# Reading a nanobody's interface with HypA

The target is the hydrogenase maturation factor HypA, from the Bacteroidota/Chlorobiota group: MHELSLAQNIIETVKQNVTAGELGKVREVIVEVGAFSGVVADSLKFSFEAINAGTELKNAVMKIIDIPFCLRCIDCGNETSTEIPMLLCSICGSSNTQILSGDELRVKELKIEEE

The starting binder is a 126-residue nanobody: EVQLLESGGGLVQAGDSLRLSCAASGRTFSGRPMGWFRQAPGKEREFVAAINLGNGNTYYADSVKGRFTISRDNAKNTVYLQMNSLKPEDTAIYYCAASRHVLFTGYSPDDRYDYWGQGTQVTVSS

Predicted starting complex, target first:
Amino acid sequence: MHELSLAQNIIETVKQNVTAGELGKVREVIVEVGAFSGVVADSLKFSFEAINAGTELKNAVMKIIDIPFCLRCIDCGNETSTEIPMLLCSICGSSNTQILSGDELRVKELKIEEE
Amino acid sequence: EVQLLESGGGLVQAGDSLRLSCAASGRTFSGRPMGWFRQAPGKEREFVAAINLGNGNTYYADSVKGRFTISRDNAKNTVYLQMNSLKPEDTAIYYCAASRHVLFTGYSPDDRYDYWGQGTQVTVSS
Repeated sequence: MHELSLAQNIIETVKQNVTAGELGKVREVIVEVGAFSGVVADSLKFSFEAINAGTELKNAVMKIIDIPFCLRCIDCGNETSTEIPMLLCSICGSSNTQILSGDELRVKELKIEEE
Repeated sequence: EVQLLESGGGLVQAGDSLRLSCAASGRTFSGRPMGWFRQAPGKEREFVAAINLGNGNTYYADSVKGRFTISRDNAKNTVYLQMNSLKPEDTAIYYCAASRHVLFTGYSPDDRYDYWGQGTQVTVSS
């Protein structure tokens, strides 16, 4: 499953950025997911939590920040956002566009329990 | 328990340099920002510089860019602030701060720091 493999990569990122003694103290993993990333956020969250059940990360919850899809038209200069990931300017119809946001999939922050 | 201990403050002349140190104990801050803030008399505390101890990325307030350099010695769990070309307006109590949380992107000065030192006085005379 695509989201299962992505969840495993995120878990590896967590392990590379905390010590073994801190794994049980990870409470939140904050992930930015773009509207045009190809990722189903709820499936990613479910996979992450399912893999971690019964492990040192059992208390870690994934939190998703949705990033909207936004374009800049190079021909007319307008910036538009849309729920439909089309690379066309909705104002002038040009295909000469630049993605401003919405293709992200990245870990933003790990929140660690205070001792 | 977590403790941050600043050192290296003092009285200097305008144009001089000074190096502040912040030693952290009580836990490892790998992957976490540590940084410096300052507070002049009658003013609000303001961000000076920060470094992510995992990847080494640095951040500076506009007022100190090009004059101050933040660095780290992870083996000693210590962060340094090299302050060059000091001005009287740099006079302040300098506080070391550290975050409990790992940050990969984005940066917000005050609301990301859980641990604070007692401060060290820097005075720059004209």

The site centres on a target strand running from Arg106 to Ile112, with Glu114 just beyond it and helix residues such as Asn17 and Glu22 nearby. The binder's CDR3 loop lies along this strand, while CDR1 reaches Glu22. Numbering is sequential along each chain, with no antibody scheme, and every swap is in the binder. All structures and binding effects here are computed, not measured.

## CDR1 and the helix

What happens with R27Y and R32I together? Binder Arg27 has no steady contact, while Arg32 forms a salt bridge with target Glu22. Predicted affinity falls, and the mutant has no dependable pose. Losing the charge pair is a plausible cause, though the swaps cannot be separated.

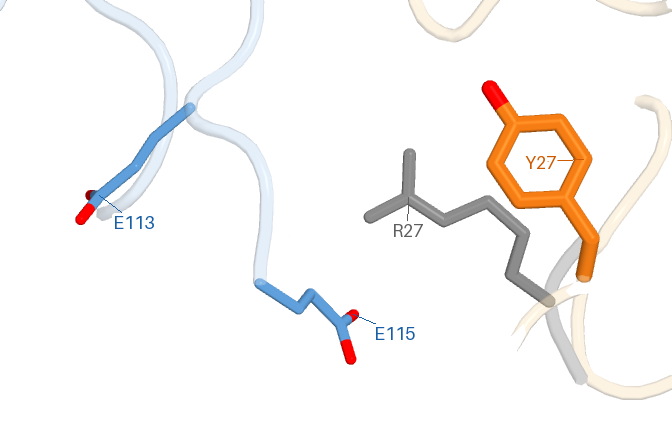
R27Y, overlaid on the earlier pose near target Glu113 and Glu115, with the old side chain gray, the new one orange and target residues blue. Dashes in these pictures mark polar contacts in a single prediction; the discussion ignores those that don't recur across predictions.

And with R32F and T105S? Arg32 is again Glu22's partner, and Thr105, in CDR3, only grazes target Glu32 and Arg106 to Lys108. Predicted affinity falls here too, leaving the placement uncertain. Neither isoleucine nor phenylalanine can pair with a carboxylate, which hints that the charge at 32 matters.

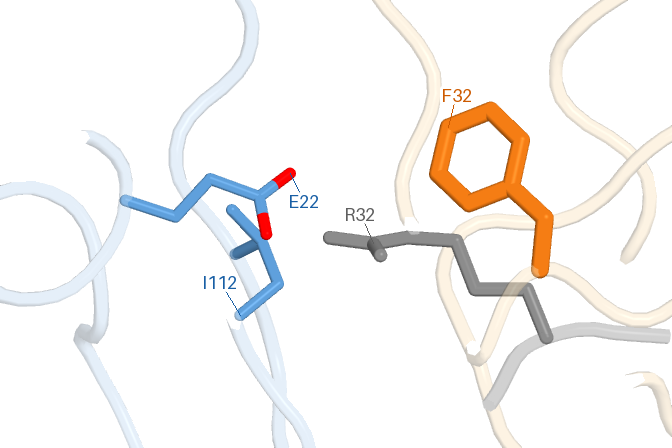
R32F, overlaid on the earlier pose, with target Glu22 and Ile112.

## CDR3 along the strand

What does R100E do? Binder Arg100 hydrogen-bonds to the backbone of target Ile112 and rests against Glu114. The swap lowers predicted affinity, and no clear pose emerges. Glutamate probably suffers from bringing negative charge to an acidic stretch of the target.

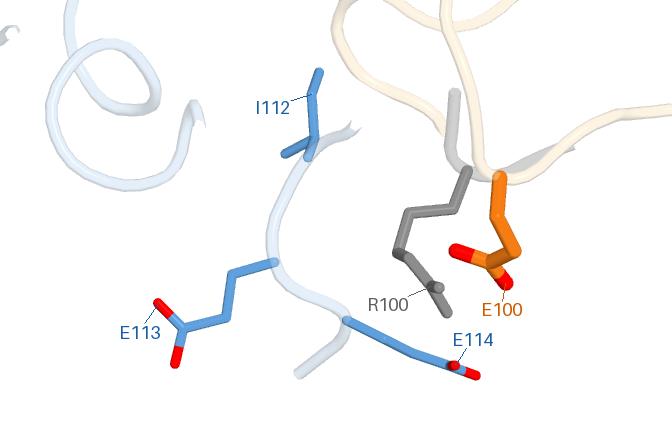
R100E beside target Ile112, Glu113 and Glu114.

How do V102L and F104L fare together? Val102 packs against target Leu110 and pairs with its backbone. Phe104 pairs with the backbone of target Lys108 and spreads over Thr13, Asn17 and Val107 to Leu110. Predicted affinity drops, with no reliable binding geometry. Both positions stay hydrophobic, so shape is the likely issue, at one or both.

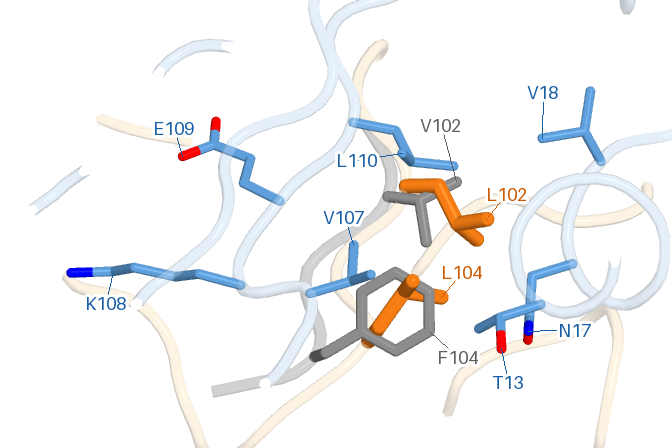
V102L and F104L among target Thr13, Asn17, Val18 and Val107 to Leu110.

What about V102D with R112K? Val102 sits on target Leu110, and binder Arg112 forms a salt bridge with target Glu109, close to the like charge of Lys111. The result is a fall in predicted affinity and an unresolved pose. Lysine keeps the charge, so the likelier cost is aspartate against a nonpolar surface.

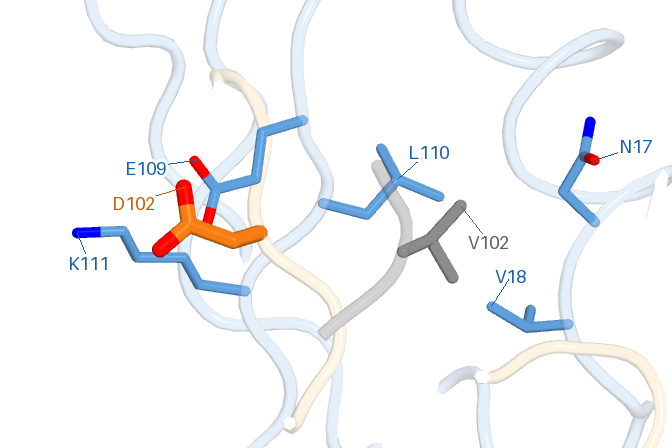
V102D, overlaid on the earlier pose, with target Asn17, Val18 and Glu109 to Lys111.

## The CDR3 strand and the loop behind it

Does D110E matter, when binder Asp110 has no steady contact with the target? Predicted affinity rises, and this mutant becomes the running best. The new glutamate makes no steady contact either, so the contacts leave the gain unexplained.

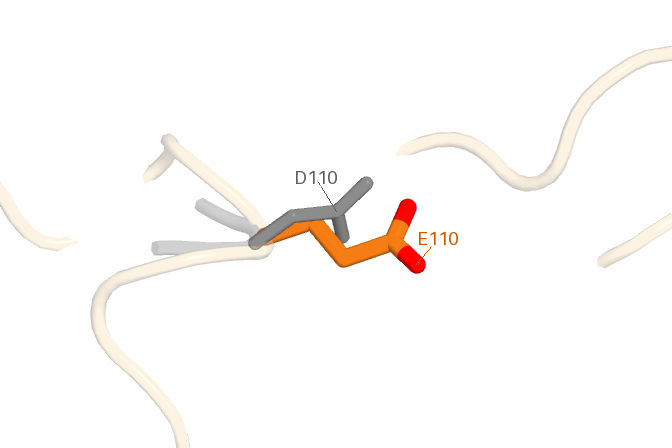
D110E, with no target residue close enough to draw.

What follows from adding F104Q and R112N? Phe104 covers the patch around target Asn17, Val107 and Leu110, and Arg112 pairs with target Glu109. Predicted affinity falls steeply, and the mutant cannot be placed with confidence. Two neutral amides give up both hydrophobic cover and a charge pair, and either loss could hurt.

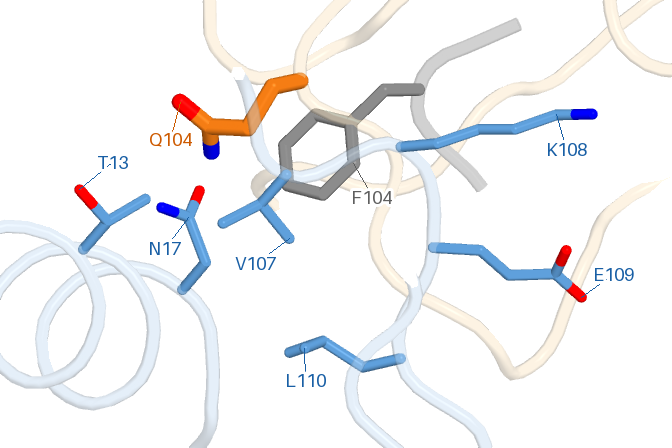
F104Q facing target Thr13, Asn17 and Val107 to Leu110.

How about R100N and L103G? In the running best, Arg100 leans on target Glu114 and Leu103 on target Glu109. There is a large fall in predicted affinity, without a trustworthy pose. Asparagine is short and uncharged, while glycine removes a side chain and may loosen the strand.

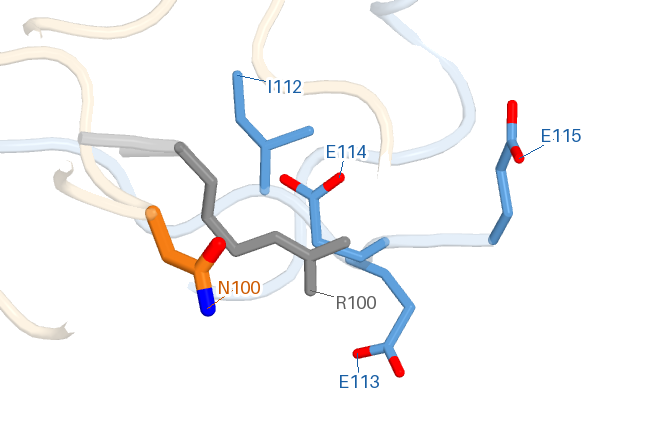
R100N beside target Ile112 to Glu115.

Where do V102I and P109G lead? Val102 packs and pairs with target Leu110, whereas binder Pro109 has no steady partner. Predicted affinity rises, and both swaps join the running best. Ile102 keeps valine's contacts and also reaches target Asn17 and Val18. Gly109 makes no steady contact, and a salt bridge that binder Arg27 had by now formed with target Glu22 disappears. Isoleucine's extra carbon plausibly fills space beside the helix, though a more flexible loop may contribute.

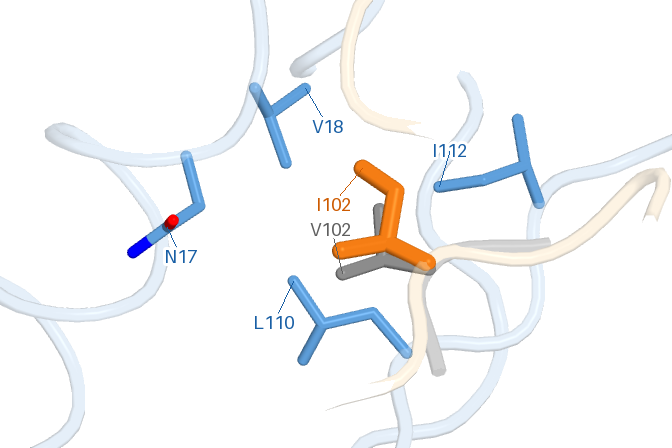
V102I with target Asn17, Val18, Leu110 and Ile112.

What do I102L and F104V make of that surface? Ile102 touches target Asn17, Val18 and Leu110, and Phe104 covers the neighbouring patch toward Thr13 and Val107. Predicted affinity falls sharply, and the pose is doubtful. Leucine at 102 has now appeared in two declining mutants, suggesting a preference for branching next to the backbone, although a swap at 104 accompanies it each time.

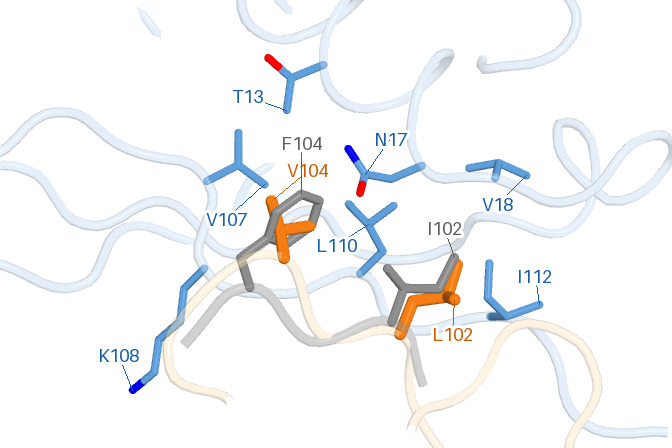
I102L and F104V with target Thr13, Asn17, Val18, Val107, Lys108, Leu110 and Ile112.

What if F104L comes with T105V? Phe104 still spans that patch and pairs with target Lys108, which Thr105 merely brushes. Up goes predicted affinity, making this the running best. Leu104 keeps the backbone bond but packs only against Asn17 and Val107. Val105 settles against target Arg106 and Lys108 and adds its own backbone bond to Lys108. Binder Ile102 now reaches target Ile112, and binder Arg112 packs against Lys108. Closer strand pairing may outweigh the lost ring, but neither swap can take the credit alone.

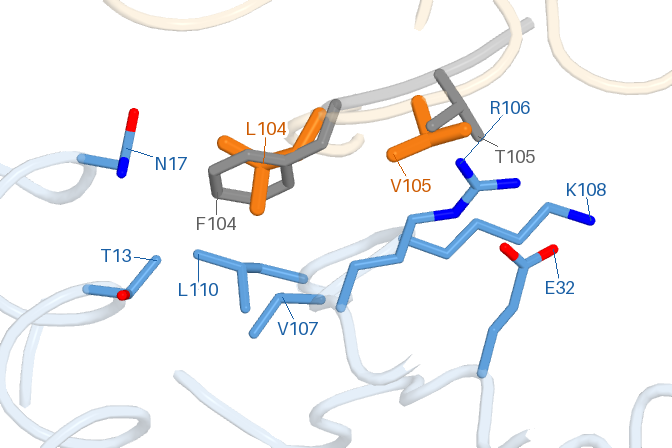
F104L and T105V with target Thr13, Asn17, Glu32, Arg106 to Lys108 and Leu110.

## His101 and its CDR3 neighbours

How does the interface respond to H101W and R112Y? His101 packs against target Glu109 and Lys111 and hydrogen-bonds to the backbone of Ile112. Binder Arg112 bridges to Glu109 while lying against the positive Lys108. Predicted affinity falls a long way, with no convincing pose. Tryptophan may be too bulky, and tyrosine cannot keep the salt bridge.

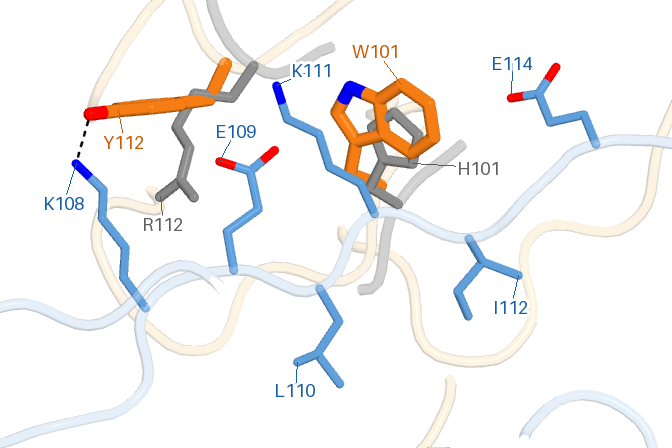
H101W and R112Y with target Lys108 to Ile112 and Glu114.

And to R100Q with L104Q? Arg100 now has a salt bridge with target Glu114, and Leu104 packs against target Asn17 and Val107. A large drop in predicted affinity follows, and the binder's position is unclear. As before, glutamine at 104 arrives alongside a lost arginine, so added polarity and lost charge both remain candidates.

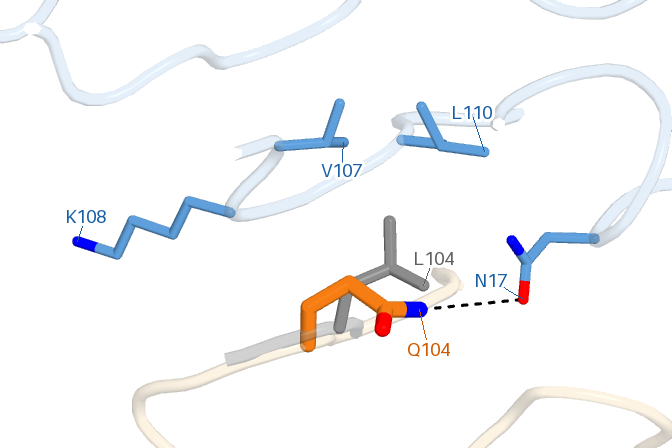
L104Q near target Asn17, Val107, Lys108 and Leu110.

What does H101R do alone, replacing the ring that touches target Glu109, Lys111 and the Ile112 backbone? Predicted affinity falls. Arg101 packs against Glu109 and gains a salt bridge with it, but loses Lys111 and the hydrogen bond to Ile112. Binder Arg100 also stops packing on Glu114, and Ile102 leaves Asn17 and Val18. The new charge pair apparently cannot repay the disturbed fit.

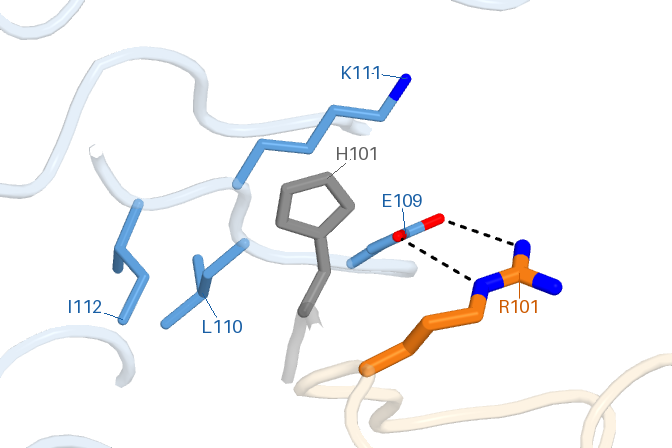
H101R beside target Glu109 to Ile112.

What if H101P replaces that same histidine? Predicted affinity falls heavily. Pro101 touches only target Glu109, binder Arg32 loses its bridge to Glu22, and Ile102 loses Val18. Proline cannot donate a hydrogen bond, and its rigid ring probably distorts the strand.

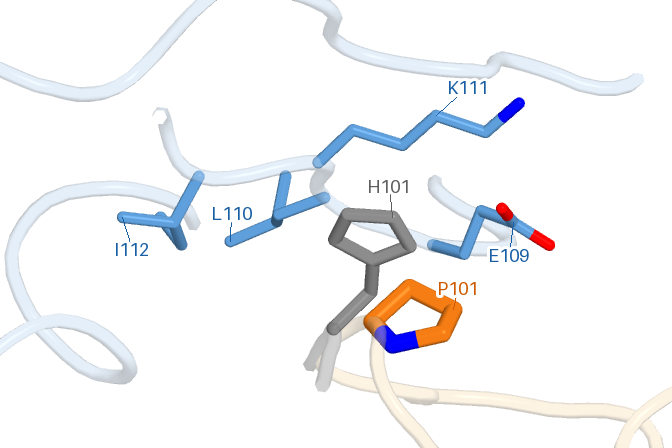
H101P beside target Glu109 to Ile112.

What comes of I102T with R112Y? Ile102 nestles among target Asn17, Val18, Leu110 and Ile112, and binder Arg112 contacts Lys108 and Glu109. Predicted affinity ends up far lower, and no pose is secure. Threonine keeps the branching but brings a hydroxyl to a largely nonpolar patch, while tyrosine again removes the charge.

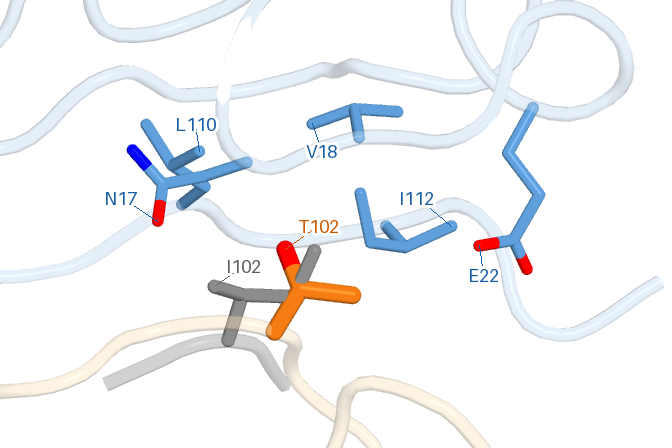
I102T, overlaid on the earlier pose, with target Asn17, Val18, Glu22, Leu110 and Ile112.

What about I102G and V105I? Ile102 fills that same patch, and Val105 lies against target Arg106 and Lys108, bonded to the latter's backbone. The fall in predicted affinity is large, and the pose is undetermined. Stripping away the side chain at 102 seems more damaging than adding a carbon at 105, though neither is tested alone.

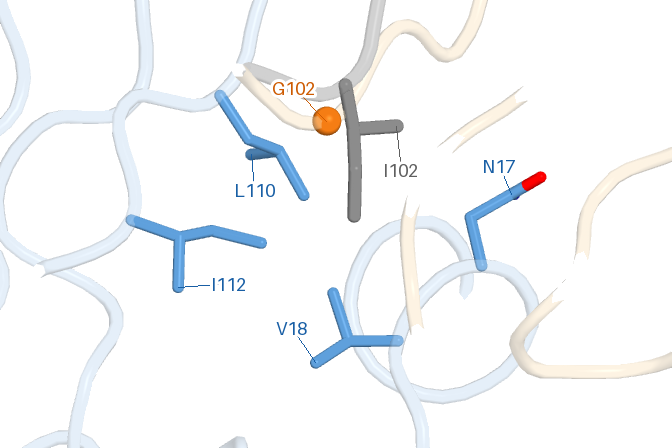
I102G with target Asn17, Val18, Leu110 and Ile112.

## The whole interface

The best design overall is the mutant that adds F104L and T105V to D110E, V102I and P109G. Its predicted affinity is far above the starting design's, and its modelled interface is moderately confident.

Its sequence is: EVQLLESGGGLVQAGDSLRLSCAASGRTFSGRPMGWFRQAPGKEREFVAAINLGNGNTYYADSVKGRFTISRDNAKNTVYLQMNSLKPEDTAIYYCAASRHILLVGYSGEDRYDYWGQGTQVTVSS

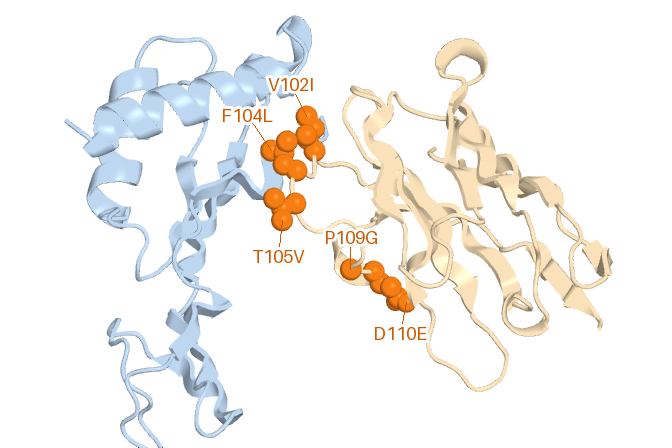
The final complex, with the target pale blue, the binder pale orange and the side chains changed from the start as orange spheres.

What does this target want from a binder? The predictions favor a CDR3 strand paired with the target's, through backbone bonds from binder position 102 to Leu110 and from 104 and 105 to Lys108. They favor nonpolar side chains along it: isoleucine at 102, leucine retained at 103, and leucine at 104 together with valine at 105. Histidine suits 101, where it bonds to the target's Ile112 backbone. Around this core, they favor keeping binder Arg32, Arg100 and Arg112 opposite target Glu22, Glu114 and Glu109, respectively. Binder Gly109 and Glu110 come along without steady contacts to explain their role.

The predictions disfavor glutamate at 100 and arginine or proline at 101. On the weaker evidence of paired swaps, they also argue against leucine, glycine or polar residues at 102, glutamine at 104, and neutral replacements for those three arginines.